The target is a type II toxin-antitoxin system RelE/ParE family toxin from Clostridia: MDELQIVYTTEAMQDILAISDYYFDKVGESAALRAVDALQNHIDKLMRFPRMGEEHPDEYLKALNFRKLVHDNHIVIYRVDTEKVIIERIVWASSNYPELFQQGTPAL

The starting binder is a nanobody (VHH): EVQLVESGGRLVRTGGSLRLSCAASGFTENQYYMGWFRQAPGKEREVVAAISSSRGGTWHADFVKGRFTISRDNAKNTVYLQMNSLKPEDTAVYYCAAAKFFLSLYREEPDIYWGQGTQVTVSS

Modelled complex:
């Protein structure tokens, strides 16, 4: 079975760092690392099921073919390219994250 | 004991290509992450790319994005770094590294296992 490659942007990695730092402050390093690992394991399923996330409801992001995958309190914003699933951002579900993707070319 | 053995470093011309290999052995854990770092003379070591040992994601630093690709062969416990469109600023010793967690590689935490390094030199 052909699996798409999961590719993280630097911005997505920085989002993961911020999430890890938040949980480290709340529940300690070991639990924070396990939480981040669980998030990444959920993302890994996109290798075989790239459409399991839904089309993004925001019209601008949808026009860019962005999809979203919900994991606990976070939303993974991603898109599917020819042979890749590109993880663009990982945001808090409660945040005003569409603001991060400014009109035109997002800073991704 | 955990061992990481790099190979493939050599002299290449600007614009050329090169593939580095890192064979891993001695891990007792089912899940671990591997990555490539580089260190140019007089500079701090910096992370280049990372990959999950199982099936998961990859990440590439922006300064190599589009030019370098990390990949793996789990049957051989080997990770590769395909380096295309090489530039003189890519000249460095390239180190293979491994860790239990992906973020450990990105942050360069103390719990990283290191290989010996392989020299890549890019000439005009």
């Amino acid at each position: 079975m052909d699996e798409l490659q999961i590719v993280y942007t630097t911005e997505a990695m920085q989002d993961i760092l911020a999430i890890s730092d938040y949980y480290f402050d709340k529940v300690g390093e070991s639990a924070a690392l396990r939480a981040v690992d669980a998030l990444q394991n959920h993302i890994d399923k996109l290798m075989r099921f790239p459409r399991m996330g839904e089309e993004h409801p925001d019209e601008y992001l949808k026009a860019l073919n962005f999809r979203k995958l919900v994991h606990d309190n976070h939303i993974v914003i991603y898109r599917v390219d020819t042979e890749k699933v590109i993880i663009e951002r990982i945001v808090w579900a409660s945040s005003n994250y569409p603001e991060l993707f400014q009109q035109g070319t997002p800073a991704l | 004991e955990v061992q990481l053995v790099e190979s493939g470093g050599r002299l290449v011309r600007t614009g050329g290509s090169l593939r580095l290999s890192c064979a891993a052995s001695g891990f007792t854990e089912n899940q671990y992450y591997m990555g490539w770092f580089r260190q140019a003379p007089g500079k701090e070591r910096e992370v280049v790319a990372a990959i999950s040992s199982s099936r998961g994601g990859t990440w590439h630093a922006d300064f190599v994005k589009g030019r370098f690709t990390i990949s793996r062969d789990n049957a051989k416990n080997t990770v590769y770094l395909q380096m295309n469109s090489l530039k003189p600023e890519d000249t460095a010793v390239y180190y293979c590294a491994a860790a239990k967690f992906f973020l450990s590689l990105y942050r360069e935490e103390p719990d990283i296992y290191w290989g010996q390094g392989t020299q890549v030199t890019v000439s005009s």

The site combines a target strand, Gln5 to Tyr8, with a helical surface where hydrophobic Met13, Ile16, Leu17 and Leu33 lie among acidic residues such as Asp21, Asp37 and Asp44. In the binder's CDR2, Thr58 pairs backbone to backbone with the strand, and Trp59 rests on target Tyr8 and Met13. CDR3 covers the hydrophobic patch with Phe101, Phe102, Leu103, Tyr106 and Arg107. Numbering is sequential along each chain and follows no antibody scheme.

All structures and effects on binding described here are computed predictions, not measurements.

## Mutant 1: positions 33 and 58

Tyr33Asn/Thr58Phe is predicted to be neutral, so the starting design remains the current lead. Asn33 gives up the tyrosine's hydrogen bond to target Asp37. Phe58 keeps the backbone pairing and lays its ring against target Gln5 and Val7. The loss and gain may cancel, or both may matter little.

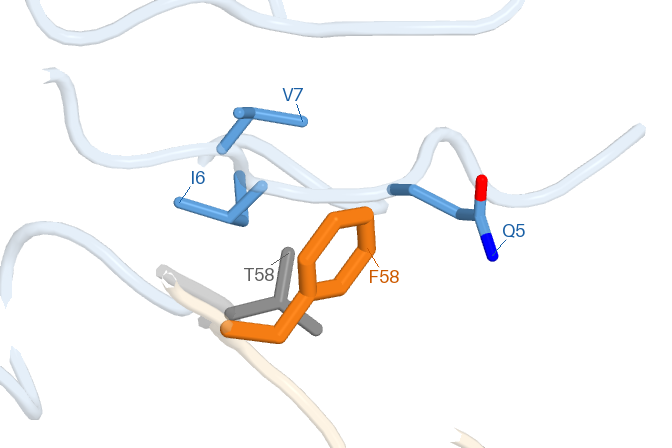
Thr58Phe beside target Gln5, Ile6 and Val7, with the old side chain gray, the new one orange and target residues blue. The close-ups each come from a single predicted structure, whose polar contacts are dashed; only those that persist from model to model count as bonds in the text.

## Mutant 2: positions 52 and 57

Predicted affinity rises with Ser52Arg/Gly57Ala, which becomes the current lead. Ser52 has no lasting partner, whereas Arg52 forms salt bridges with target Asp37 and Asp44, hydrogen-bonds to Asn41 and lies against Gln40. A long, positive side chain suits this acidic stretch of helix. Ala57 adds a methyl group against target Ile6 and Tyr8, which glycine only grazes. Either mutation, or both, could supply the gain.

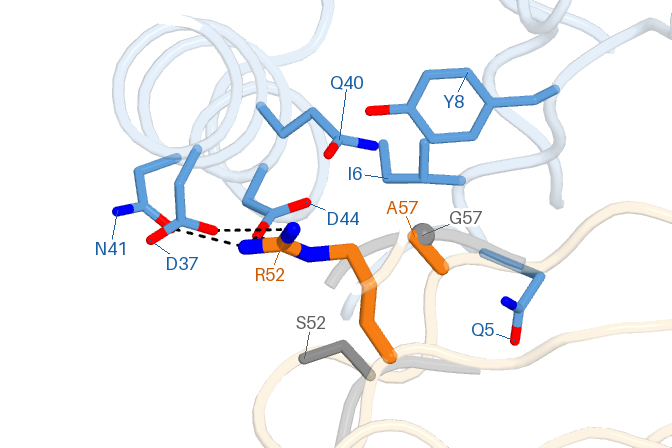
Ser52Arg and Gly57Ala with target Ile6, Tyr8, Asp37, Gln40, Asn41 and Asp44.

## Mutant 3: positions 102 and 108

Phe102Leu/Glu108Gln is superior by the score and is carried forward. Leu102 keeps the phenylalanine's contact with target Met13 and also reaches Leu17 in this model, so a branched side chain may fit the patch better. Position 108 makes no steady contact in either form, though removing a negative charge could help near an acidic target. Binder Tyr33 also shifts its hydrogen bond from target Asp37 to Gln40.

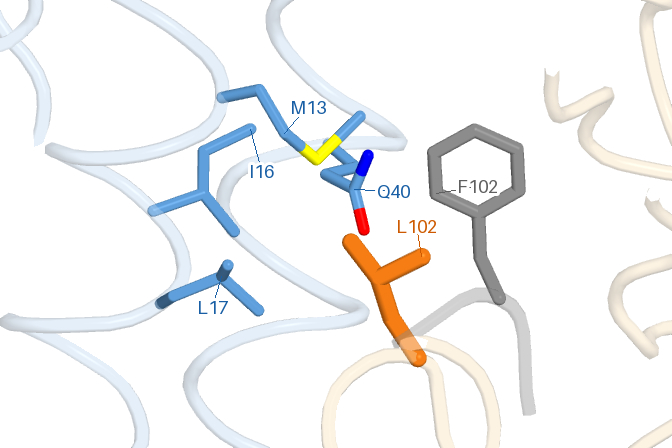
Phe102Leu among target Met13, Ile16, Leu17 and Gln40.

## Mutant 4: positions 59 and 106

Trp59Tyr/Tyr106Leu is predicted to be strongly deleterious and is dropped. In the current lead, Trp59 contacts target Tyr8, Thr10 and Met13, and Tyr106 touches target Leu17. The mutant cannot be placed reliably on the target, so there are no new contacts to explain the loss or assign it to either mutation.

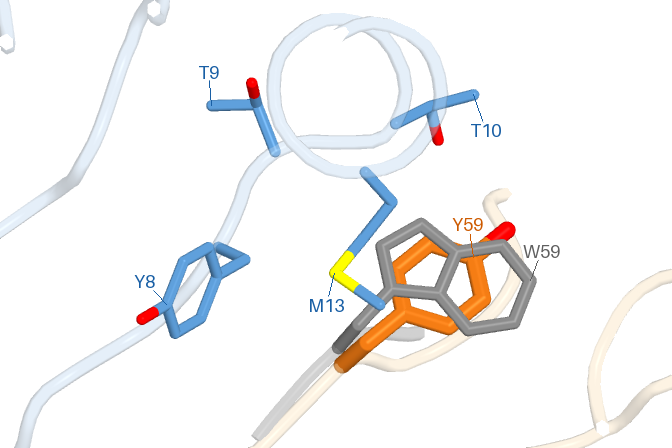
Trp59Tyr with target Tyr8, Thr9, Thr10 and Met13.

## Mutant 5: positions 33 and 55

Tyr33Asn/Arg55Gly is predicted to be beneficial and becomes the current lead. Both positions lose contacts: Asn33 drops the hydrogen bond to target Gln40, and Gly55 only brushes target Met47, where arginine lay against Asp44 and Met47. Elsewhere, binder Arg52 settles against target Asp44, and Phe101 gains target Arg34 and Asp37. Removing bulk may let these other side chains seat better.

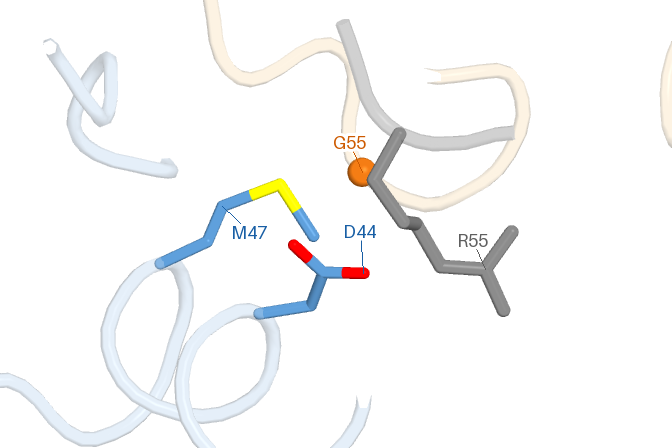
Arg55Gly next to target Asp44 and Met47.

## Mutant 6: positions 56 and 102

With Gly56His/Leu102Asn, predicted affinity falls sharply, and the current lead stands. His56 gains contacts with target Glu3 and Met47, and its backbone bonds to Ile6 in place of Gln5. Asn102 trades hydrophobic contact with target Met13 for a hydrogen bond to Gln40. A polar amide on the hydrophobic patch is a plausible cost, although the histidine may contribute.

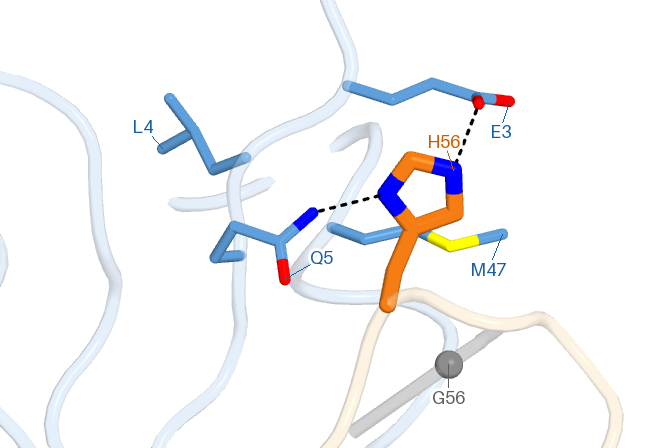
Gly56His near target Glu3, Leu4, Gln5 and Met47.

## Mutant 7: positions 106 and 107

Tyr106Asn/Arg107Lys is far inferior by the score and is not kept. Asn106 still touches target Met13. Lys107 retains target Leu17 and the Asp21 salt bridge and adds a hydrogen bond to Ser20, but lacks arginine's bridge to Glu29. Binder Leu102 and Leu103 lose target Met13 and Ile16 respectively, suggesting that CDR3 sits less well as a whole.

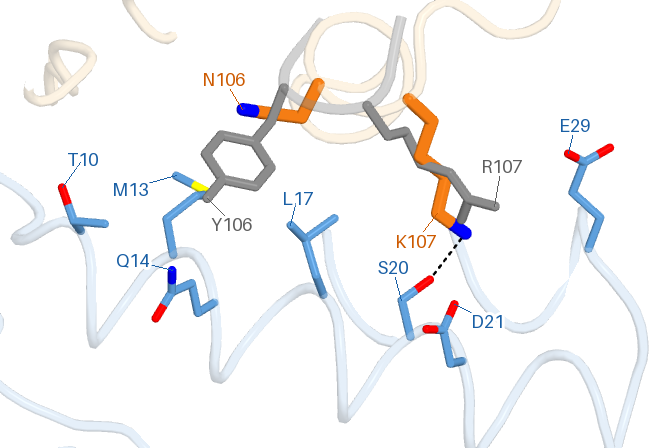
Tyr106Asn and Arg107Lys with target Met13, Leu17, Ser20, Asp21 and Glu29.

## Mutant 8: positions 58 and 59

Thr58Ile/Trp59Tyr leaves predicted affinity about level and is not adopted. Ile58 keeps the strand pairing and adds contact with target Gln5 and Val7. Tyr59 does much of tryptophan's work, covering target Tyr8 and Met13 and hydrogen-bonding to Thr10. Its acceptance here points toward Tyr106Leu, or the combination, as the trouble in mutant 4, although the background differs.

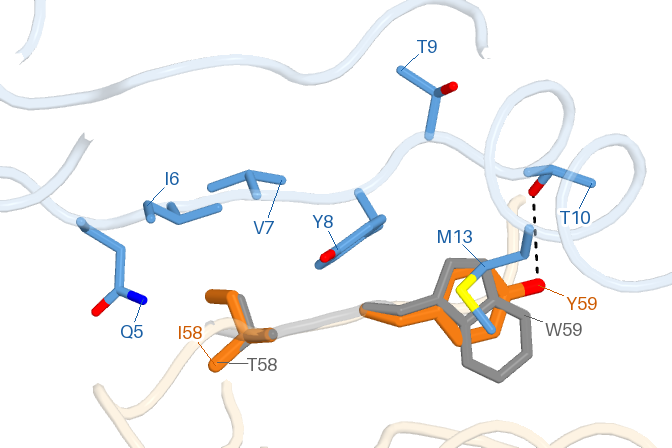
Thr58Ile and Trp59Tyr along target Gln5 to Thr10 and Met13.

## Mutant 9: positions 52 and 110

Arg52Asn/Pro110Met brings a large fall in predicted affinity and is discarded. Short, neutral Asn52 scarcely reaches target Asp44, losing arginine's salt bridges and hydrogen bonds. Met110 only skims target Glu29, whereas proline rests on Glu29 and Leu33. The lost charge pairing seems the likelier cause, but both positions give something up.

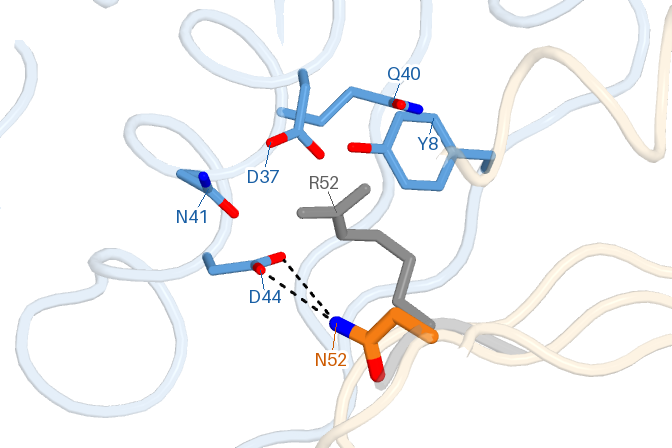
Arg52Asn facing target Asp37, Gln40, Asn41 and Asp44.

## Mutant 10: positions 52 and 101

By the score, Arg52Glu/Phe101Leu is far inferior to the current lead. Glu52 puts a negative charge close to target Asp44, probably turning attraction into repulsion. Leu101 keeps target Leu33 but does not extend to Arg34 and Asp37 as the aromatic ring does. Neither mutation is retained.

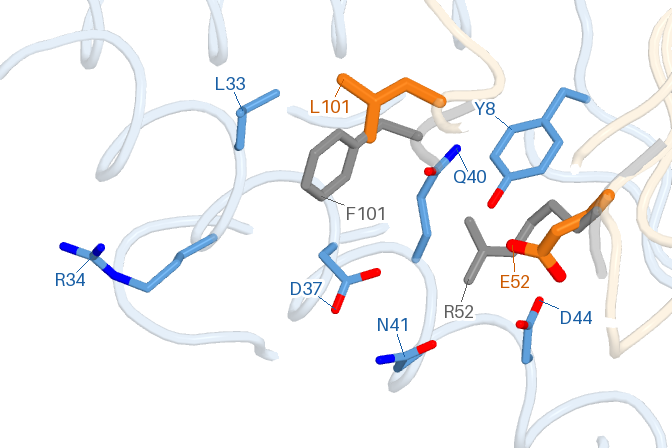
Arg52Glu and Phe101Leu with target Leu33, Arg34, Asp37 and Asp44.

## Mutant 11: positions 101 and 102

Phe101Asp/Leu102Thr is predicted to be deleterious and is set aside. Asp101 replaces a ring lying on the helix with a carboxylate near target Asp37, and Thr102 leaves target Met13. Binder Arg52 also loses its bridge to Asp37. Charge repulsion and reduced hydrophobic cover probably both contribute.

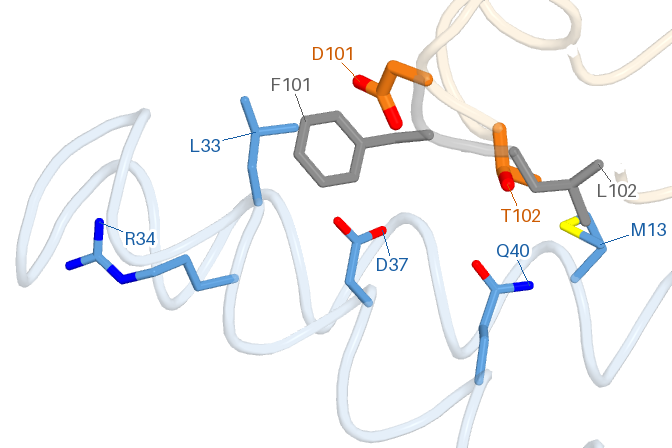
Phe101Asp and Leu102Thr with target Met13, Leu33, Arg34, Asp37 and Gln40.

## Mutant 12: positions 57 and 106

Predicted affinity falls with Ala57Gly/Tyr106Leu, so the current lead is unchanged. Returning to glycine removes the methyl group that meets target Ile6 and Tyr8. Leu106 still touches target Met13, but binder Leu102 and Leu103 lose the same contacts as in mutant 7. Tyr106 may therefore support the loop, though its effect cannot be separated from that of Ala57.

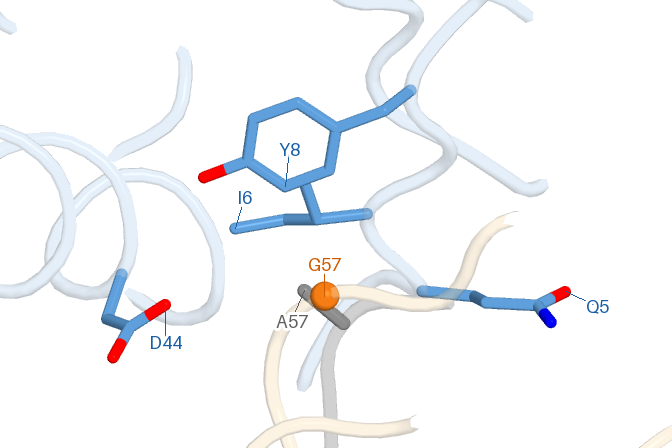
Ala57Gly beside target Gln5, Ile6, Tyr8 and Asp44.

## Mutant 13: positions 103 and 106

Leu103Gly/Tyr106Ile is predicted to be highly deleterious and goes no further. Leu103 spans target Ile16, Leu17 and Leu33, while glycine has only a glancing contact with Leu17. Ile106 keeps target Met13 and adds Leu17, but binder Phe101 loses target Arg34 and Asp37. Uncovering the hydrophobic patch and making the loop more flexible are both likely costs.

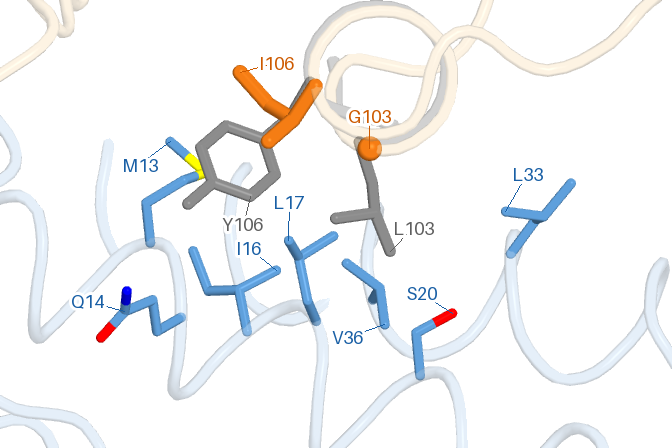
Leu103Gly and Tyr106Ile with target Met13, Ile16, Leu17, Leu33 and Val36.

## Mutant 14: positions 56 and 107

Gly56Thr/Arg107Val is about equal by the score, and the current lead stays. Thr56 touches target Met47, and its backbone bonds to Ile6 instead of Gln5. Val107 keeps target Leu17 while giving up the salt bridges to Asp21 and Glu29. Those bridges appear dispensable, unless the threonine compensates for them.

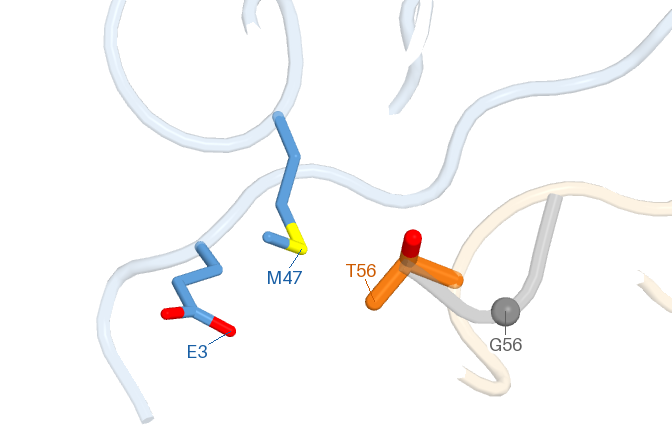
Gly56Thr near target Glu3 and Met47.

## Mutant 15: positions 52 and 106

Arg52Leu/Tyr106Gln is inferior by the score and is dropped. Leu52 finds target Tyr8 but cannot pair with the aspartates or hydrogen-bond to the helix as arginine does. Gln106 contacts target Leu17 in place of Met13, and binder Leu103 again loses target Ile16. The new hydrophobic contact at position 52 apparently does not offset these losses.

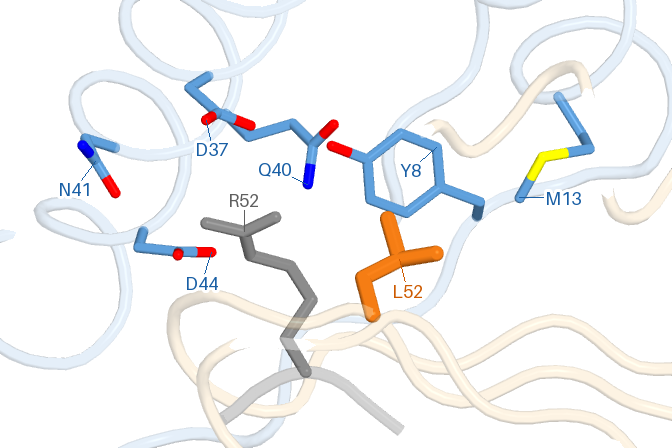
Arg52Leu with target Tyr8, Met13, Asp37 and Asp44.

## Mutant 16: positions 55 and 110

The predicted effect of Gly55Glu/Pro110Asn is neutral, so neither mutation is taken up. Glu55 lies against target Asp44 and Met47, more contact than glycine makes, with no net penalty despite its charge. Asn110 exchanges proline's packing for a hydrogen bond to target Glu29. Proline thus seems replaceable, which strengthens the case against Arg52Asn in mutant 9.

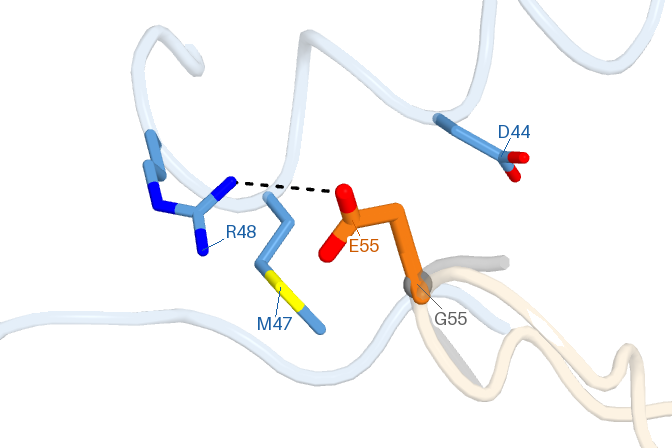
Gly55Glu beside target Asp44, Met47 and Arg48.

## Mutant 17: positions 58 and 102

Thr58Ser/Leu102Trp lowers predicted affinity and is not kept. Ser58 preserves the strand pairing and adds a hydrogen bond to target Gln5. Trp102 retains target Met13 and extends to Tyr8 and Gln40. These added contacts do not explain the decline. The indole may be too bulky, or serine may favor the strand shape less than threonine does.

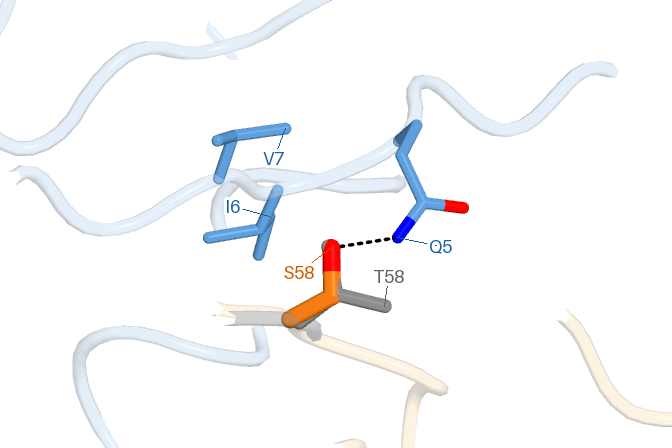
Thr58Ser alongside target Gln5, Ile6 and Val7.

## Mutant 18: positions 101 and 107

Predicted affinity holds roughly steady with Phe101His/Arg107Ala, leaving the current lead in place. His101 keeps a ring on target Leu33 and hydrogen-bonds to Asp37, which phenylalanine only lies against. Ala107 loses the salt bridges and hardly reaches target Leu17. Together with mutant 14, this suggests that Arg107 contributes little and that Tyr106Asn is the likelier liability in mutant 7.

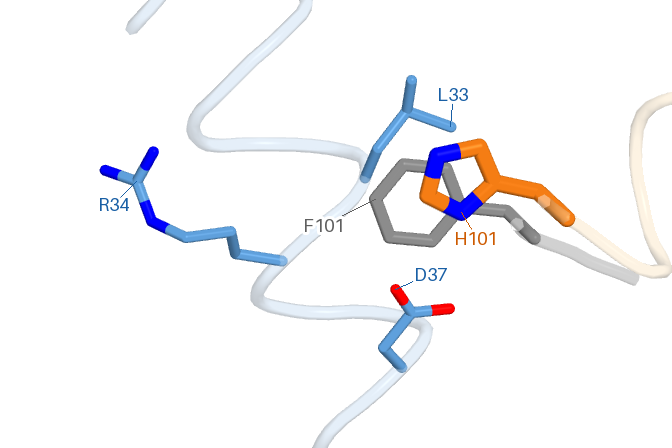
Phe101His with target Leu33, Arg34 and Asp37.

## Mutant 19: positions 52 and 104

Arg52Met/Ser104Gly is predicted to be strongly deleterious and is rejected. Methionine is long but uncharged, and it contacts target Tyr8 and Met13 instead of the acidic stretch. Ser104 only grazes target Leu33, so glycine loses little directly, but it may loosen CDR3, where Phe101 and Leu103 both shed contacts.

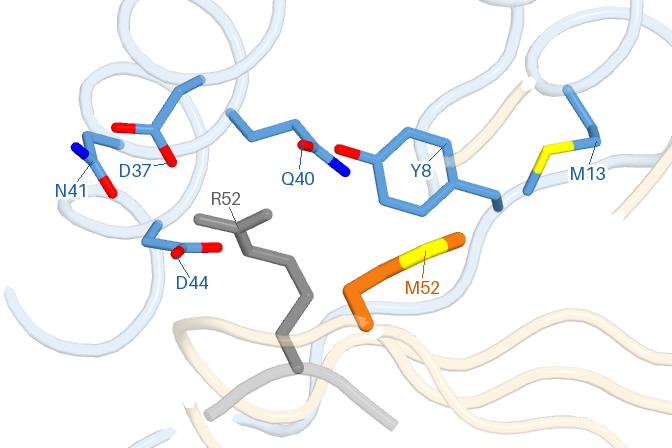
Arg52Met among target Tyr8, Met13, Asp37, Gln40 and Asp44.

## The resulting design

The best design overall is mutant 5, far superior to the start by the score: EVQLVESGGRLVRTGGSLRLSCAASGFTENQYNMGWFRQAPGKEREVVAAIRSSGGATWHADFVKGRFTISRDNAKNTVYLQMNSLKPEDTAVYYCAAAKFLLSLYRQEPDIYWGQGTQVTVSS

It carries Tyr33Asn/Ser52Arg/Arg55Gly/Gly57Ala/Phe102Leu/Glu108Gln, and its interface is predicted with confidence.

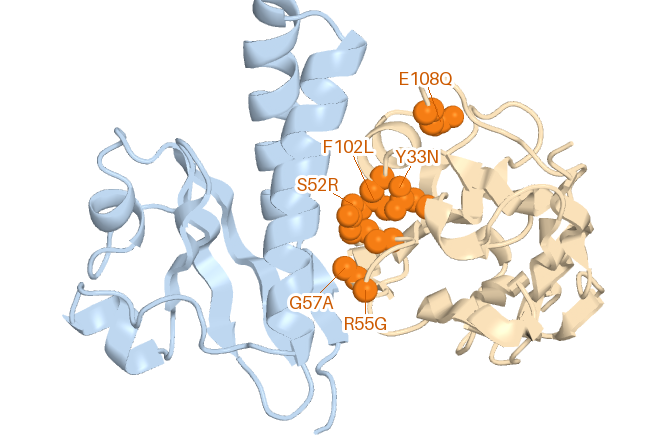
The final complex, with the target pale blue, the binder pale orange and side chains that differ from the start as orange spheres.

On the acidic helix, the predictions favor arginine at binder position 52, bridging target Asp37 and Asp44. Every mutant replacing it with a polar, acidic or hydrophobic residue fares worse, although each carries a second mutation. Along the target strand, they favor alanine at binder position 57, backbone pairing through 58 and a hydrogen-bonding aromatic residue at 59. Larger side chains at 58 bring no evident gain.

Over the hydrophobic patch, the predictions favor leucines at binder positions 102 and 103, a ring such as phenylalanine or histidine at 101, and tyrosine at 106, where every replacement comes in a pair that lowers predicted affinity. Binder positions 55, 56, 107 and 110 each accept some substitution. The changes to avoid are acidic residues at 52 or 101, polar or very bulky residues at 102, and glycine at 103.